# Reading the Interface of a Nanobody against an SRPBCC Family Protein

## The site and the starting binder

A phenylalanine on a surface helix, ringed by methionine, alanine and leucine, gives this site its character: a greasy ridge that invites hydrophobic contact. It belongs to the target, an SRPBCC family protein from Winogradskyella. Beside the ridge lie strands rich in aromatic residues, and polar and charged side chains border both. The binder is a nanobody. Its structures and the outcomes below are all computed, and no experiment has yet tested the predicted effects on binding.

Target sequence: MKFSTEILIRKPLQDVIHKMNNIENKKHWQDGLYKIEHLSGNPGEFGAKIRLTYRFSGQQMEVIETITKQNFPDEFYADYASKGIRNIQENYFKSTKEGDTLWTCVNEYIPTNFLMHAMIVFMPRTYKKQARKYMANFKNFIENGTSVTHA

Starting binder sequence: QVQLQESGGGLVQAGGSLRVSCAASGRTFSIVAMAWFRQAPGKEREFLAAMFRGGGTHYGDSVRGRFTISRDYAKNSVDLQLDGLRPEDTAVYYCAAVLLLGPYFPTEENLYWGQGTQVTVSS

This is the structural model for those sequences.
């Protein structure tokens, strides 16, 4: 399943990239993020791998992020591996005439078992809604200084 | 936390019917779908049916036209009506809640399982 989501951020491109490229900022816009562990590669560069651990209601979930293209300020690609499903994500950034930033995120979800294939068929809108939620959290963080760490 | 309790299993003759129920309690606002699975001895869990928060439904191929999923909003439960039962339908029937948690997207870790209810179909 492949889809695109887009959000306008009322901040200059340079500010957007600076905030997004700082890995310690992820906790401010990614709900439930508990721990970030460097696994391999040079941080922030092509091939770098990190483990993202999320907690909610006493449960833990892990995602392995691999950077597959780093070409700031224009684009950033990553691969997210998790239990039963893989996400290929492409991020594109453009300045507007008003000096704002247009962030376009293209997501592809690839199930690795029959259970997750069924989830994608049943709940395609849930994946899009979650992608938009995290983009909106980032927008709120950079524009207003609002953090999800106390939500 | 979400807690799931299945009920309504039992022994039934071939051609008969049963209704299994799954009651959810706890932090139920995070549940985006409820699903039924079954597991026969020595087999993998098989998807049977799901119901989304918005009322949409989906059925597995093996149960086409025989099983019906429904929701009881007052009890916050999801039921599976099992009709035209056959001996090969003998299994433990599991309820699962799909929770929207943590990562960017739902994974297998977003599924929470009940303890199951036994359905036995005699010939």
């Amino acid at each position: 399943m492949k889809f695109s989501t887009e959000i306008l951020i009322r901040k200059p491109l340079q500010d957007v990239i600076h905030k997004m490229n700082n890995i310690e900022n992820k906790k401010h816009w990614q709900d439930g993020l508990y721990k970030i562990e460097h696994l391999s590669g040079n941080p922030g560069e092509f091939g770098a791998k990190i483990r993202l651990t999320y907690r909610f209601s006493g449960q833990q979930m892990e995602v392995i992020e691999t950077i597959t293209k780093q070409n700031f300020p224009d684009e950033f690609y990553a691969d997210y591996a998790s239990k039963g499903i893989r996400n290929i994500q492409e991020n594109y950034f453009k300045s507007t005439k008003e000096g704002d930033t247009l962030w376009t995120c293209v997501n592809e979800y690839i199930p690795t078992n029959f259970l997750m294939h069924a989830m994608i068929v049943f709940m395609p809108r849930t994946y899009k809604k979650q992608a938009r939620k995290y983009m909106a959290n980032f927008k709120n963080f950079i524009e207003n200084g609002t953090s999800v760490t106390h939500a | 936390q979400v807690q799931l309790q299945e009920s309504g299993g039992g022994l039934v003759q071939a051609g008969g019917s049963l209704r299994v129920s799954c009651a959810a309690s706890g932090r139920t606002f995070s549940i985006v779908a409820m699903a039924w699975f079954r597991q026969a001895p020595g087999k993998e869990r098989e998807f049977l049916a799901a119901m989304f928060r918005g009322g949409g439904t989906h059925y597995g191929d093996s149960v086409r036209g025989r099983f019906t999923i429904s929701r009881d909003y007052a009890k916050n439960s999801v039921d599976l009506q099992l009709d035209g039962l056959r001996p090969e339908d003998t299994a433990v029937y599991y309820c699962a809640a799909v929770l929207l948690l943590g990562p960017y997207f739902p994974t297998e870790e977003n599924l929470y399982w009940g303890q199951g209810t036994q359905v036995t179909v005699s010939s």

Numbering runs sequentially along each chain, not by an antibody scheme. The phenylalanine on the ridge is the target's Phe122. In the starting model, the binder's framework Phe47 and its CDR2 residues Ala50, Phe52 and His58 all rest against it. CDR3 reaches over the strands, where the binder's Phe105 sits among the target's Ile85, Asn87, Tyr109 and Tyr127, and Glu108 lies beside Lys83 and Asn113.

Each step below tests one or more swaps on the baseline, the best design so far. Swaps join the baseline only when the prediction improves; otherwise the next step starts from the same baseline.

## CDR3 across the strands

The first step is the swap of leucine 101 to arginine. This CDR3 leucine touches the target's Phe56. With arginine here, the binder is predicted to bind the target just as tightly. Arg101 leaves Phe56 and only grazes Ser57, while the backbone of the binder's Leu111 gains a hydrogen bond to Gln59. The leucine's contact probably contributes little in this pose.

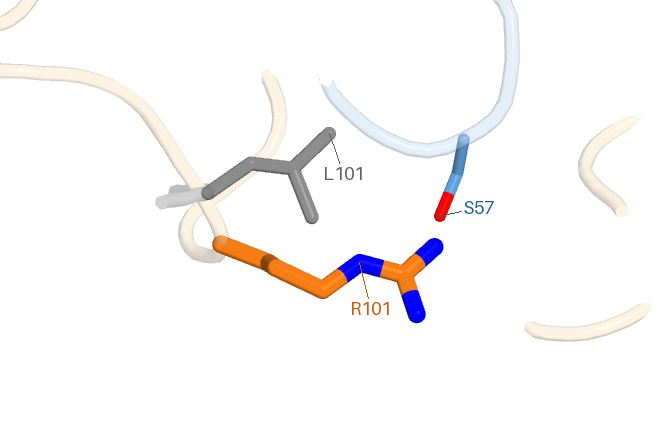
Close-up of leucine 101 to arginine near the target's Ser57, with the old side chain gray, the new one orange, the target blue, and the old binder laid onto the new pose. Throughout, dashed lines are the polar contacts of just the one model drawn; the text counts only contacts that most of the models share.

The next step combines arginine 27 to asparagine, leucine 101 to isoleucine and phenylalanine 105 to histidine. Arg27, in CDR1, only brushes Ser57; Leu101 touches Phe56; Phe105 fills its place among Ile85, Asn87, Tyr109 and Tyr127. What the triple variant does to predicted binding, relative to the baseline, is essentially nothing. Asn27 makes no lasting contact and Ile101 keeps Phe56. His105 holds only the two tyrosines, perhaps enough because its ring is still aromatic.

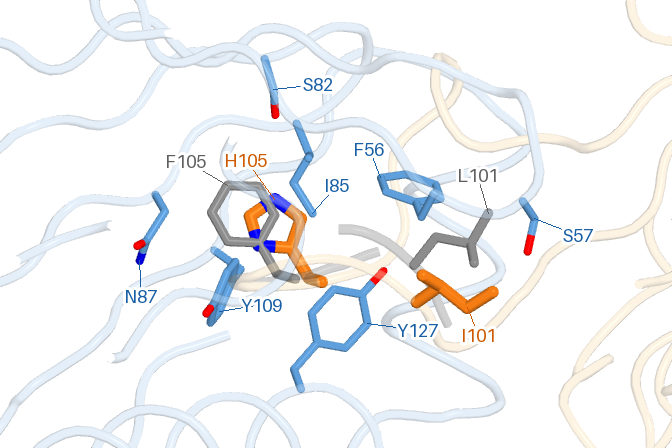
Close-up of phenylalanine 105 to histidine and leucine 101 to isoleucine, with the target's Phe56, Ser57, Ser82, Ile85, Asn87, Tyr109 and Tyr127.

Glycine 102 to arginine now joins tyrosine 104 to phenylalanine. Gly102 lies lightly near Asp31, while the binder's Tyr104 rests against the target's Tyr80 and Tyr134. The predicted call: no difference. Arg102 covers Phe56 but also comes close to Lys133, and this pairing of like charges may offset the added contact. Phe104 keeps only loose contact with Thr126, Gln130 and Tyr134.

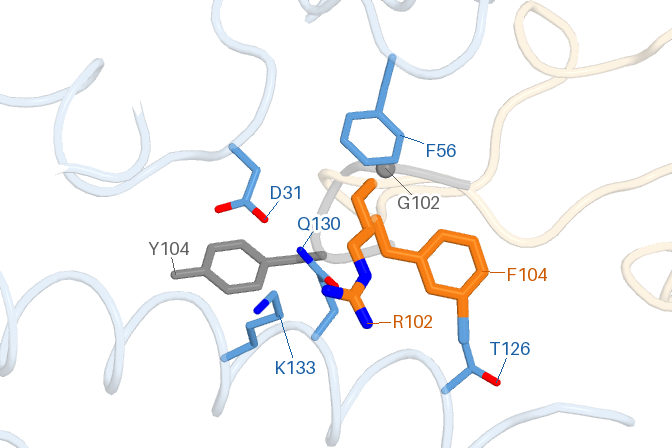
Close-up of tyrosine 104 to phenylalanine and glycine 102 to arginine, with the target's Asp31, Phe56, Thr126, Gln130 and Lys133 and the old binder laid onto the new pose.

Phenylalanine 105 to tryptophan tests the same aromatic position alone. The old ring touches Ile85, Asn87, Tyr109 and Tyr127. With tryptophan, the binder is expected to hold the target just as tightly. Trp105 stays against Tyr109 and Tyr127 but gives up Ile85 and Asn87, and neighbouring Pro103 and Tyr104 lose contacts with Tyr54 and Tyr134. The larger ring seems to be accommodated without adding anything.

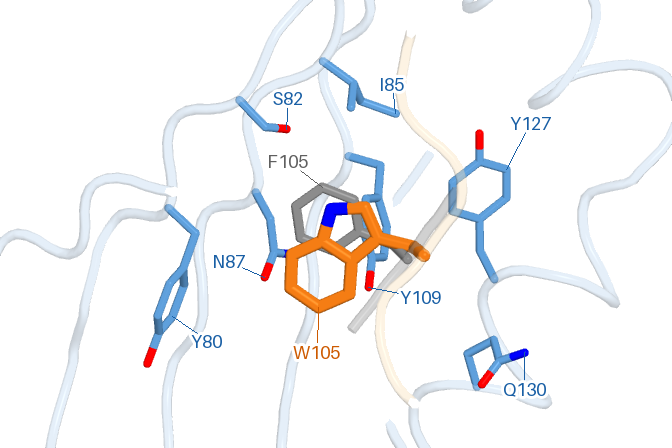
Close-up of phenylalanine 105 to tryptophan, with the target's Tyr80, Ser82, Ile85, Asn87, Tyr109, Tyr127 and Gln130.

Another step in CDR3 changes valine 98 to glutamine, proline 103 to threonine and glutamate 109 to tyrosine. Val98 sits on Met119 and Met123, Pro103 on Tyr54 and Met61, and Glu109 against Lys83. Relative to the baseline, the triple variant does essentially nothing to modelled binding. Gln98 keeps Met123 and forms a hydrogen bond to Tyr127; Thr103 keeps Tyr54; the new Tyr109 touches Met61 and Lys83. Meanwhile the binder's Phe105 loses the target's Tyr109 and Tyr127, so gains and losses may simply cancel.

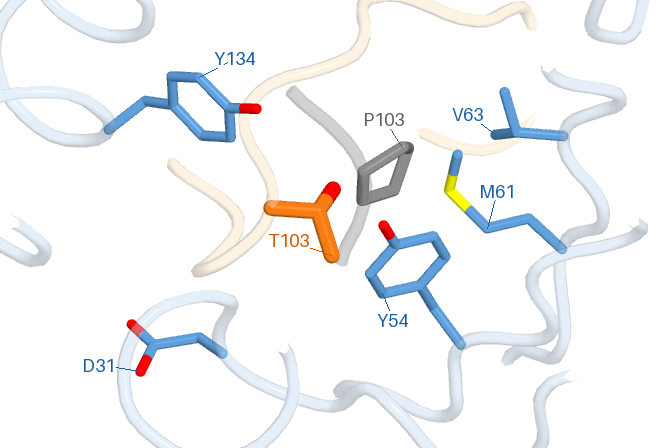
Close-up of proline 103 to threonine, with the target's Asp31, Tyr54, Met61, Val63 and Tyr134.

Tyrosine 104 to histidine, phenylalanine 105 to valine and tyrosine 112 to aspartate come together next. Tyr104 touches Tyr80 and Tyr134, Phe105 has its usual strand neighbours, and Tyr112 rests on Gln59. The predicted call: no difference. His104 contacts Tyr54 and Met61 and hydrogen-bonds to Tyr134. Val105 retains Tyr127 and gains Gln130, while Asp112 hardly meets Gln59. The new polar contact at 104 may compensate for the smaller side chain at 105, but the swaps are not separated.

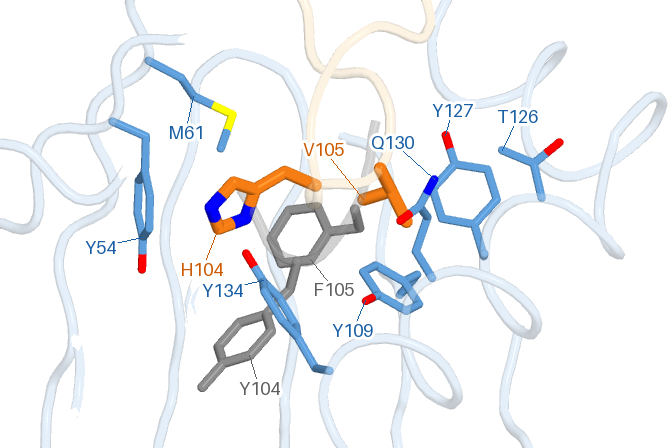
Close-up of tyrosine 104 to histidine and phenylalanine 105 to valine, with the target's Tyr54, Met61, Tyr109, Thr126, Tyr127, Gln130 and Tyr134.

## The CDR1 edge and the flanks of CDR3

Arginine 27 to serine returns to the CDR1 edge, where the arginine only skims Ser57. With serine, the binder is predicted to bind just as tightly. The model does not place Ser27 reliably, so its contacts cannot be read. Since the arginine was scarcely engaged, there was probably little to lose.

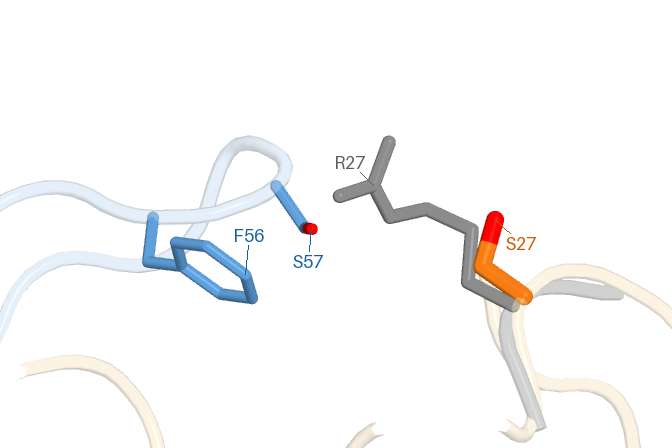
Close-up of arginine 27 to serine, with the target's Phe56 and Ser57 and the variant laid onto the earlier design's pose.

The next pair is leucine 100 to glutamate with glycine 102 to aspartate. Leu100 lies loosely by Thr126 and Gln130, and Gly102 lies near Asp31. What these two acids do to predicted binding, relative to the baseline, is essentially nothing. Glu100 finds no lasting partner, and Asp102 makes only slight contact with Phe56 and Gln130. Phe105 shifts towards Tyr54 and Val63, away from the target's Tyr109 and Tyr127. Both replaced residues were at the margin of the contact, which may be why the change is tolerated.

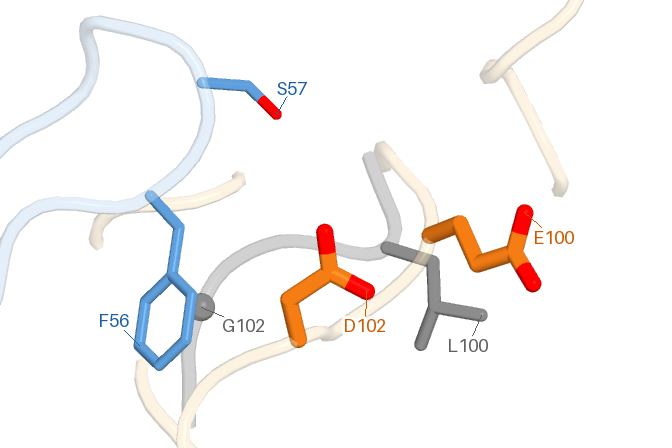
Close-up of glycine 102 to aspartate and leucine 100 to glutamate, with the target's Phe56 and Ser57 and the old binder laid onto the new pose.

Leucine 100 to isoleucine is then paired with glutamate 108 to leucine. Leu100 is again marginal, but Glu108 looks central: its backbone pairs with that of Lys83, and its side chain lies near Lys83 and Leu115 and hydrogen-bonds to Asn113. The predicted call: no difference. Neither new side chain is placed with confidence, so the contacts do not explain how the loss of the acid is absorbed.

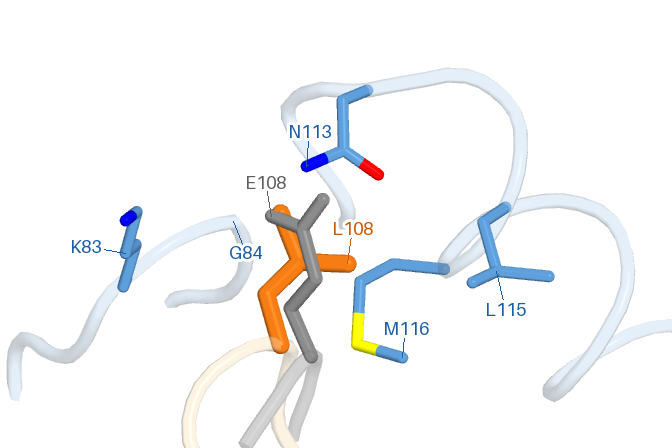
Close-up of glutamate 108 to leucine, with the target's Lys83, Gly84, Asn113, Leu115 and Met116.

## CDR2, CDR3 and the Phe122 helix

Histidine 58 to tyrosine moves to CDR2, where the histidine rests against Phe122. With tyrosine, the binder is predicted to bind the target more tightly, and Tyr58 enters the baseline. It spreads over Phe114, Ala118 and Phe122 and hydrogen-bonds to His117. Histidine's polar ring may be a poor match for this greasy surface, so its removal could matter as much as the contacts tyrosine adds.

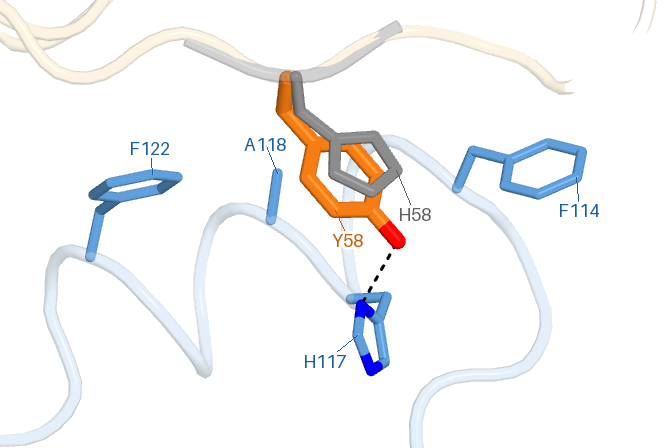
Close-up of histidine 58 to tyrosine, with the target's Phe114, His117, Ala118 and Phe122 and the old binder laid onto the new pose.

On this baseline, tyrosine 104 to serine is combined with leucine 111 to proline. Tyr104 now touches Tyr54 and Met61, and Leu111 rests on Leu115. What the pair does to modelled binding, relative to the baseline, is reduce it by a large margin. Neither replacement is placed reliably. Serine is too small and polar to replace an aromatic ring here, which may contribute, but the proline could equally be responsible.

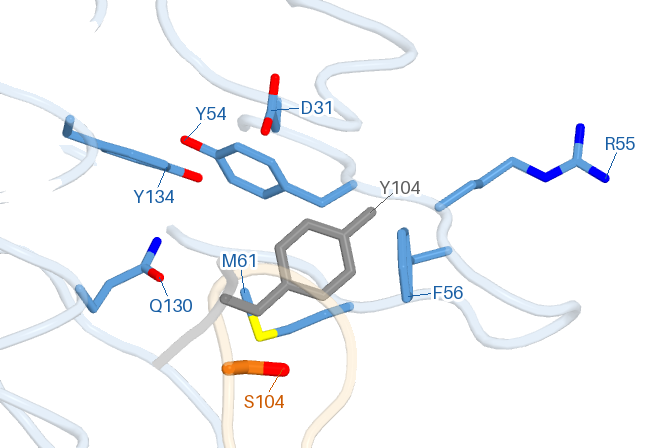
Close-up of tyrosine 104 to serine, with the target's Asp31, Tyr54, Arg55, Phe56, Met61, Gln130 and Tyr134 and the variant laid onto the earlier design's pose.

Tyrosine 58 to alanine strips the CDR2 side chain back, removing the ring that covers Phe114, Ala118 and Phe122 and bonds to His117. The predicted call: no difference. Ala58 only skirts Ala118 and Phe122. The tyrosine's contacts therefore seem to contribute little by themselves, which fits the idea that the histidine was the less suitable residue.

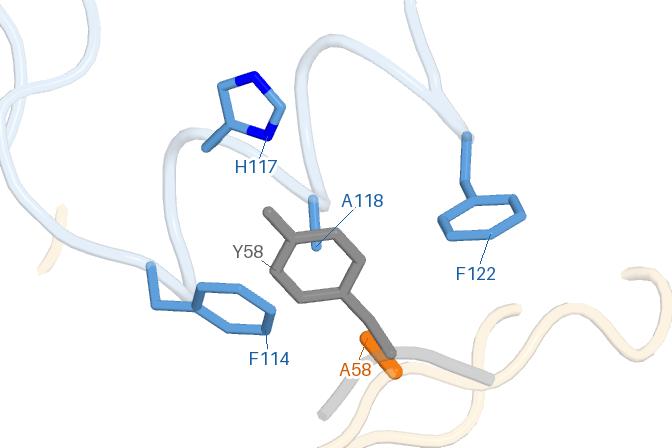
Close-up of tyrosine 58 to alanine, with the target's Phe114, His117, Ala118 and Phe122.

Phenylalanine 52 to isoleucine tests another CDR2 contact with the ridge. Phe52 lies across Ala118, Met119, Phe122 and Met123. With isoleucine, the binder is predicted to bind less tightly. The new side chain is not placed confidently, but isoleucine is smaller and lacks the aromatic ring, so it probably covers the ridge less well in this pose.

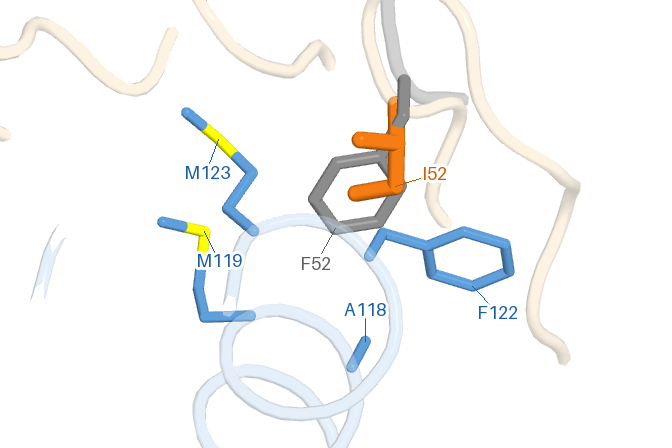
Close-up of phenylalanine 52 to isoleucine, with the target's Ala118, Met119, Phe122 and Met123 and the variant laid onto the earlier design's pose.

## Where CDR2 and CDR3 change together

Tyrosine 58 to asparagine and tyrosine 104 to leucine form the next step. Tyr58 covers the helix as before, and Tyr104 touches Tyr54 and Met61. What the double variant does to predicted binding, relative to the baseline, is improve it by a large margin, and both swaps are carried forward. The whole pose shifts. The Asn58 side chain hydrogen-bonds to the backbone of Phe122, and Leu104 settles against Gln30, Tyr54, Tyr80 and Tyr134. A compact hydrophobic side chain plausibly suits those aromatic neighbours, but neither swap can claim the gain alone.

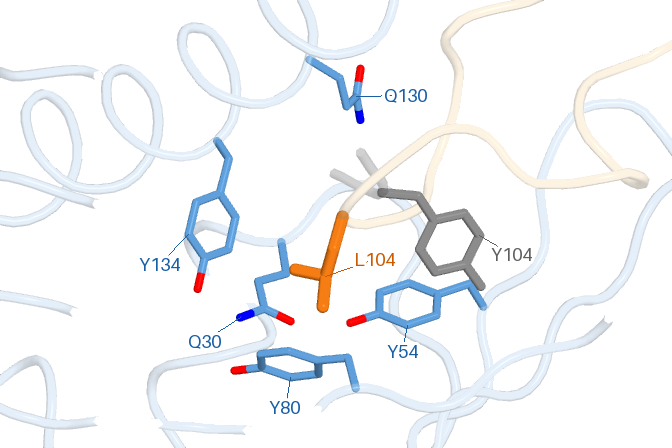
Close-up of tyrosine 104 to leucine, with the target's Gln30, Tyr54, Tyr80, Gln130 and Tyr134 and the old binder laid onto the new pose.

In the shifted pose, phenylalanine 52 to proline joins leucine 100 to isoleucine and proline 103 to serine. Phe52 now touches Met123 and Arg125. Leu100 rests on Lys129, with its backbone bonded to Lys133. Pro103 meets Tyr54, Phe56 and Met61, with its backbone bonded to Gln130. The predicted call: better, and all three swaps join the baseline. Pro52 makes only light contact with Phe122, and Ile100 sits on Gln130. Ser103 hydrogen-bonds to Asp31 and Asn137 and lies against Lys133 and Tyr134. A small hydroxyl side chain suits these polar neighbours, though the credit remains shared.

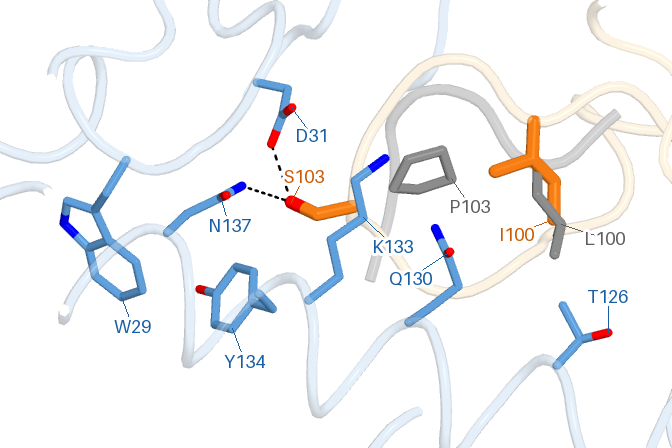
Close-up of proline 103 to serine and leucine 100 to isoleucine, with the target's Trp29, Asp31, Thr126, Gln130, Lys133, Tyr134 and Asn137 and the old binder laid onto the new pose.

## The strand side of CDR3, revisited

Leucine 101 to isoleucine is now tried alone. Leu101 touches Phe56 and Gln59. With isoleucine, the binder is predicted to bind less tightly. Ile101 reaches Tyr54, Phe56 and Met61, so its own contacts do not explain the decline. Elsewhere, Ala35 and Ala50 leave Phe122, and the backbone of Leu99 loses its bond to Gln59; the branched side chain may disturb the fit around it.

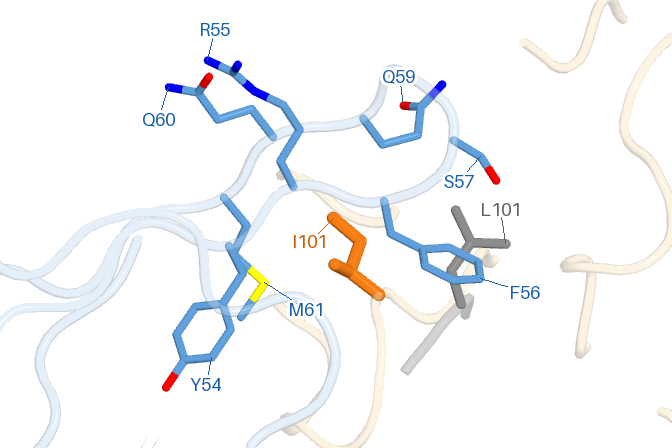
Close-up of leucine 101 to isoleucine, with the target's Tyr54, Arg55, Phe56, Ser57, Gln59, Gln60 and Met61.

Phenylalanine 105 to tryptophan is repeated in the new pose, where Phe105 is surrounded by Tyr80, Ser82, Ile85, Asn87, Tyr109 and Tyr127. What it does to predicted binding, relative to the baseline, is again essentially nothing. Trp105 keeps most of these neighbours, adds Val63 and hydrogen-bonds to Ser82, but loses Ile85. Either aromatic ring seems to satisfy the site.

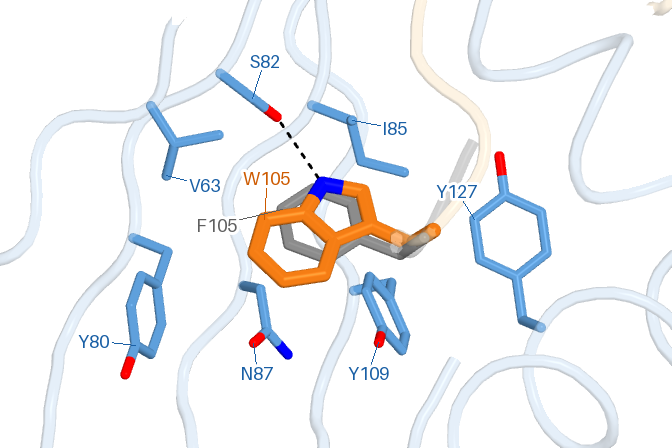
Close-up of phenylalanine 105 to tryptophan in the later pose, with the target's Val63, Tyr80, Ser82, Ile85, Asn87, Tyr109 and Tyr127.

Finally, alanine 33 to leucine is paired with phenylalanine 105 to tyrosine. Ala33, in CDR1, lies lightly against Phe122 and Met123, and Phe105 has the neighbours just described. The predicted call: far worse. Tyr105 keeps most of its contacts and hydrogen-bonds to Ser82 and the backbone of Tyr80, so its contacts do not account for the loss. Leu33 touches Met123, while Ala35 loses Phe122 and Val98 loses Met123. Extra bulk at 33 may crowd the ridge, but the pair is not separated.

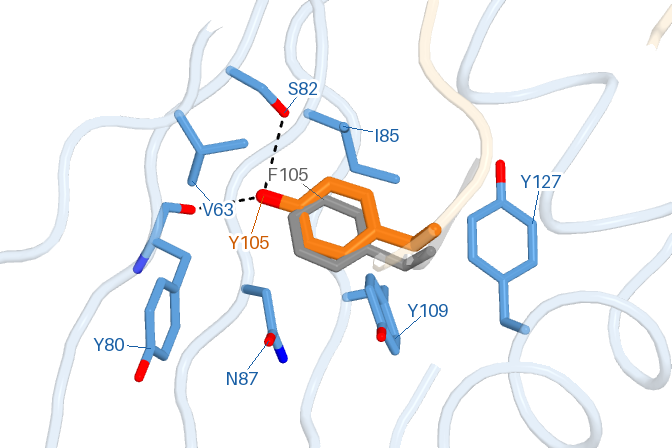
Close-up of phenylalanine 105 to tyrosine, with the target's Val63, Tyr80, Ser82, Ile85, Asn87, Tyr109 and Tyr127.

The best design overall is therefore the baseline carrying Pro52, Asn58, Ile100, Ser103 and Leu104. It is predicted to bind far better than the starting binder, with moderate confidence in the modelled interface.

Final binder sequence: QVQLQESGGGLVQAGGSLRVSCAASGRTFSIVAMAWFRQAPGKEREFLAAMPRGGGTNYGDSVRGRFTISRDYAKNSVDLQLDGLRPEDTAVYYCAAVLILGSLFPTEENLYWGQGTQVTVSS

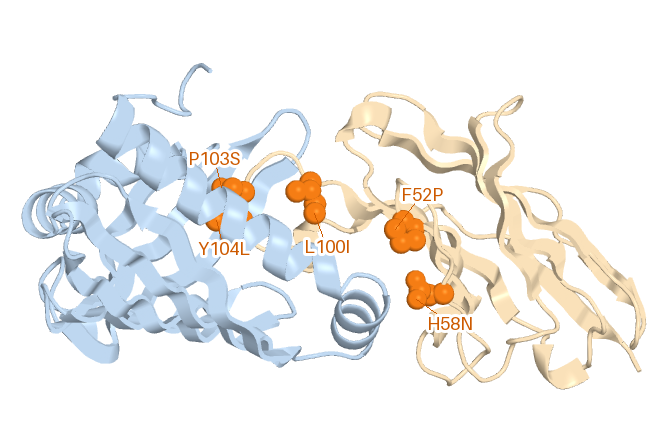
The whole final complex, with the target pale blue, the binder pale orange, and the side chains that differ from the start shown as orange spheres.

## What this target wants from a binder

The predictions favor a hydrophobic base over the target's Phe122 ridge. In the final model, Ala35, Phe47, Ala50 and Val98 supply it. Position 58 need not be large: tyrosine improves on histidine, alanine matches tyrosine, and asparagine appears in a much stronger pair. Position 52 depends on the pose, since isoleucine weakens one baseline while proline belongs to a triple that improves another.

On the strands, position 105 favors an aromatic side chain. Phenylalanine and tryptophan look interchangeable, and no replacement there brings a predicted gain. Leucine at 104 is the most promising choice among the tyrosines, although its evidence comes from a pair. Leucine at 101 is worth keeping in the final pose, despite earlier tolerance of change. At 103, a small polar residue can reach Asp31 and Asn137, again with shared credit.

Glu108 and Glu109 suit Lys83 by charge, yet variants lacking either acid have shown no predicted loss, so neither is proven essential. Position 27 appears free to vary.

The predictions advise against leucine at 33 together with tyrosine at 105, and against serine at 104 together with proline at 111; which member does the harm is unresolved. More broadly, a longer list of contacts does not guarantee stronger predicted binding. Here, the fit of the whole pose seems to matter more.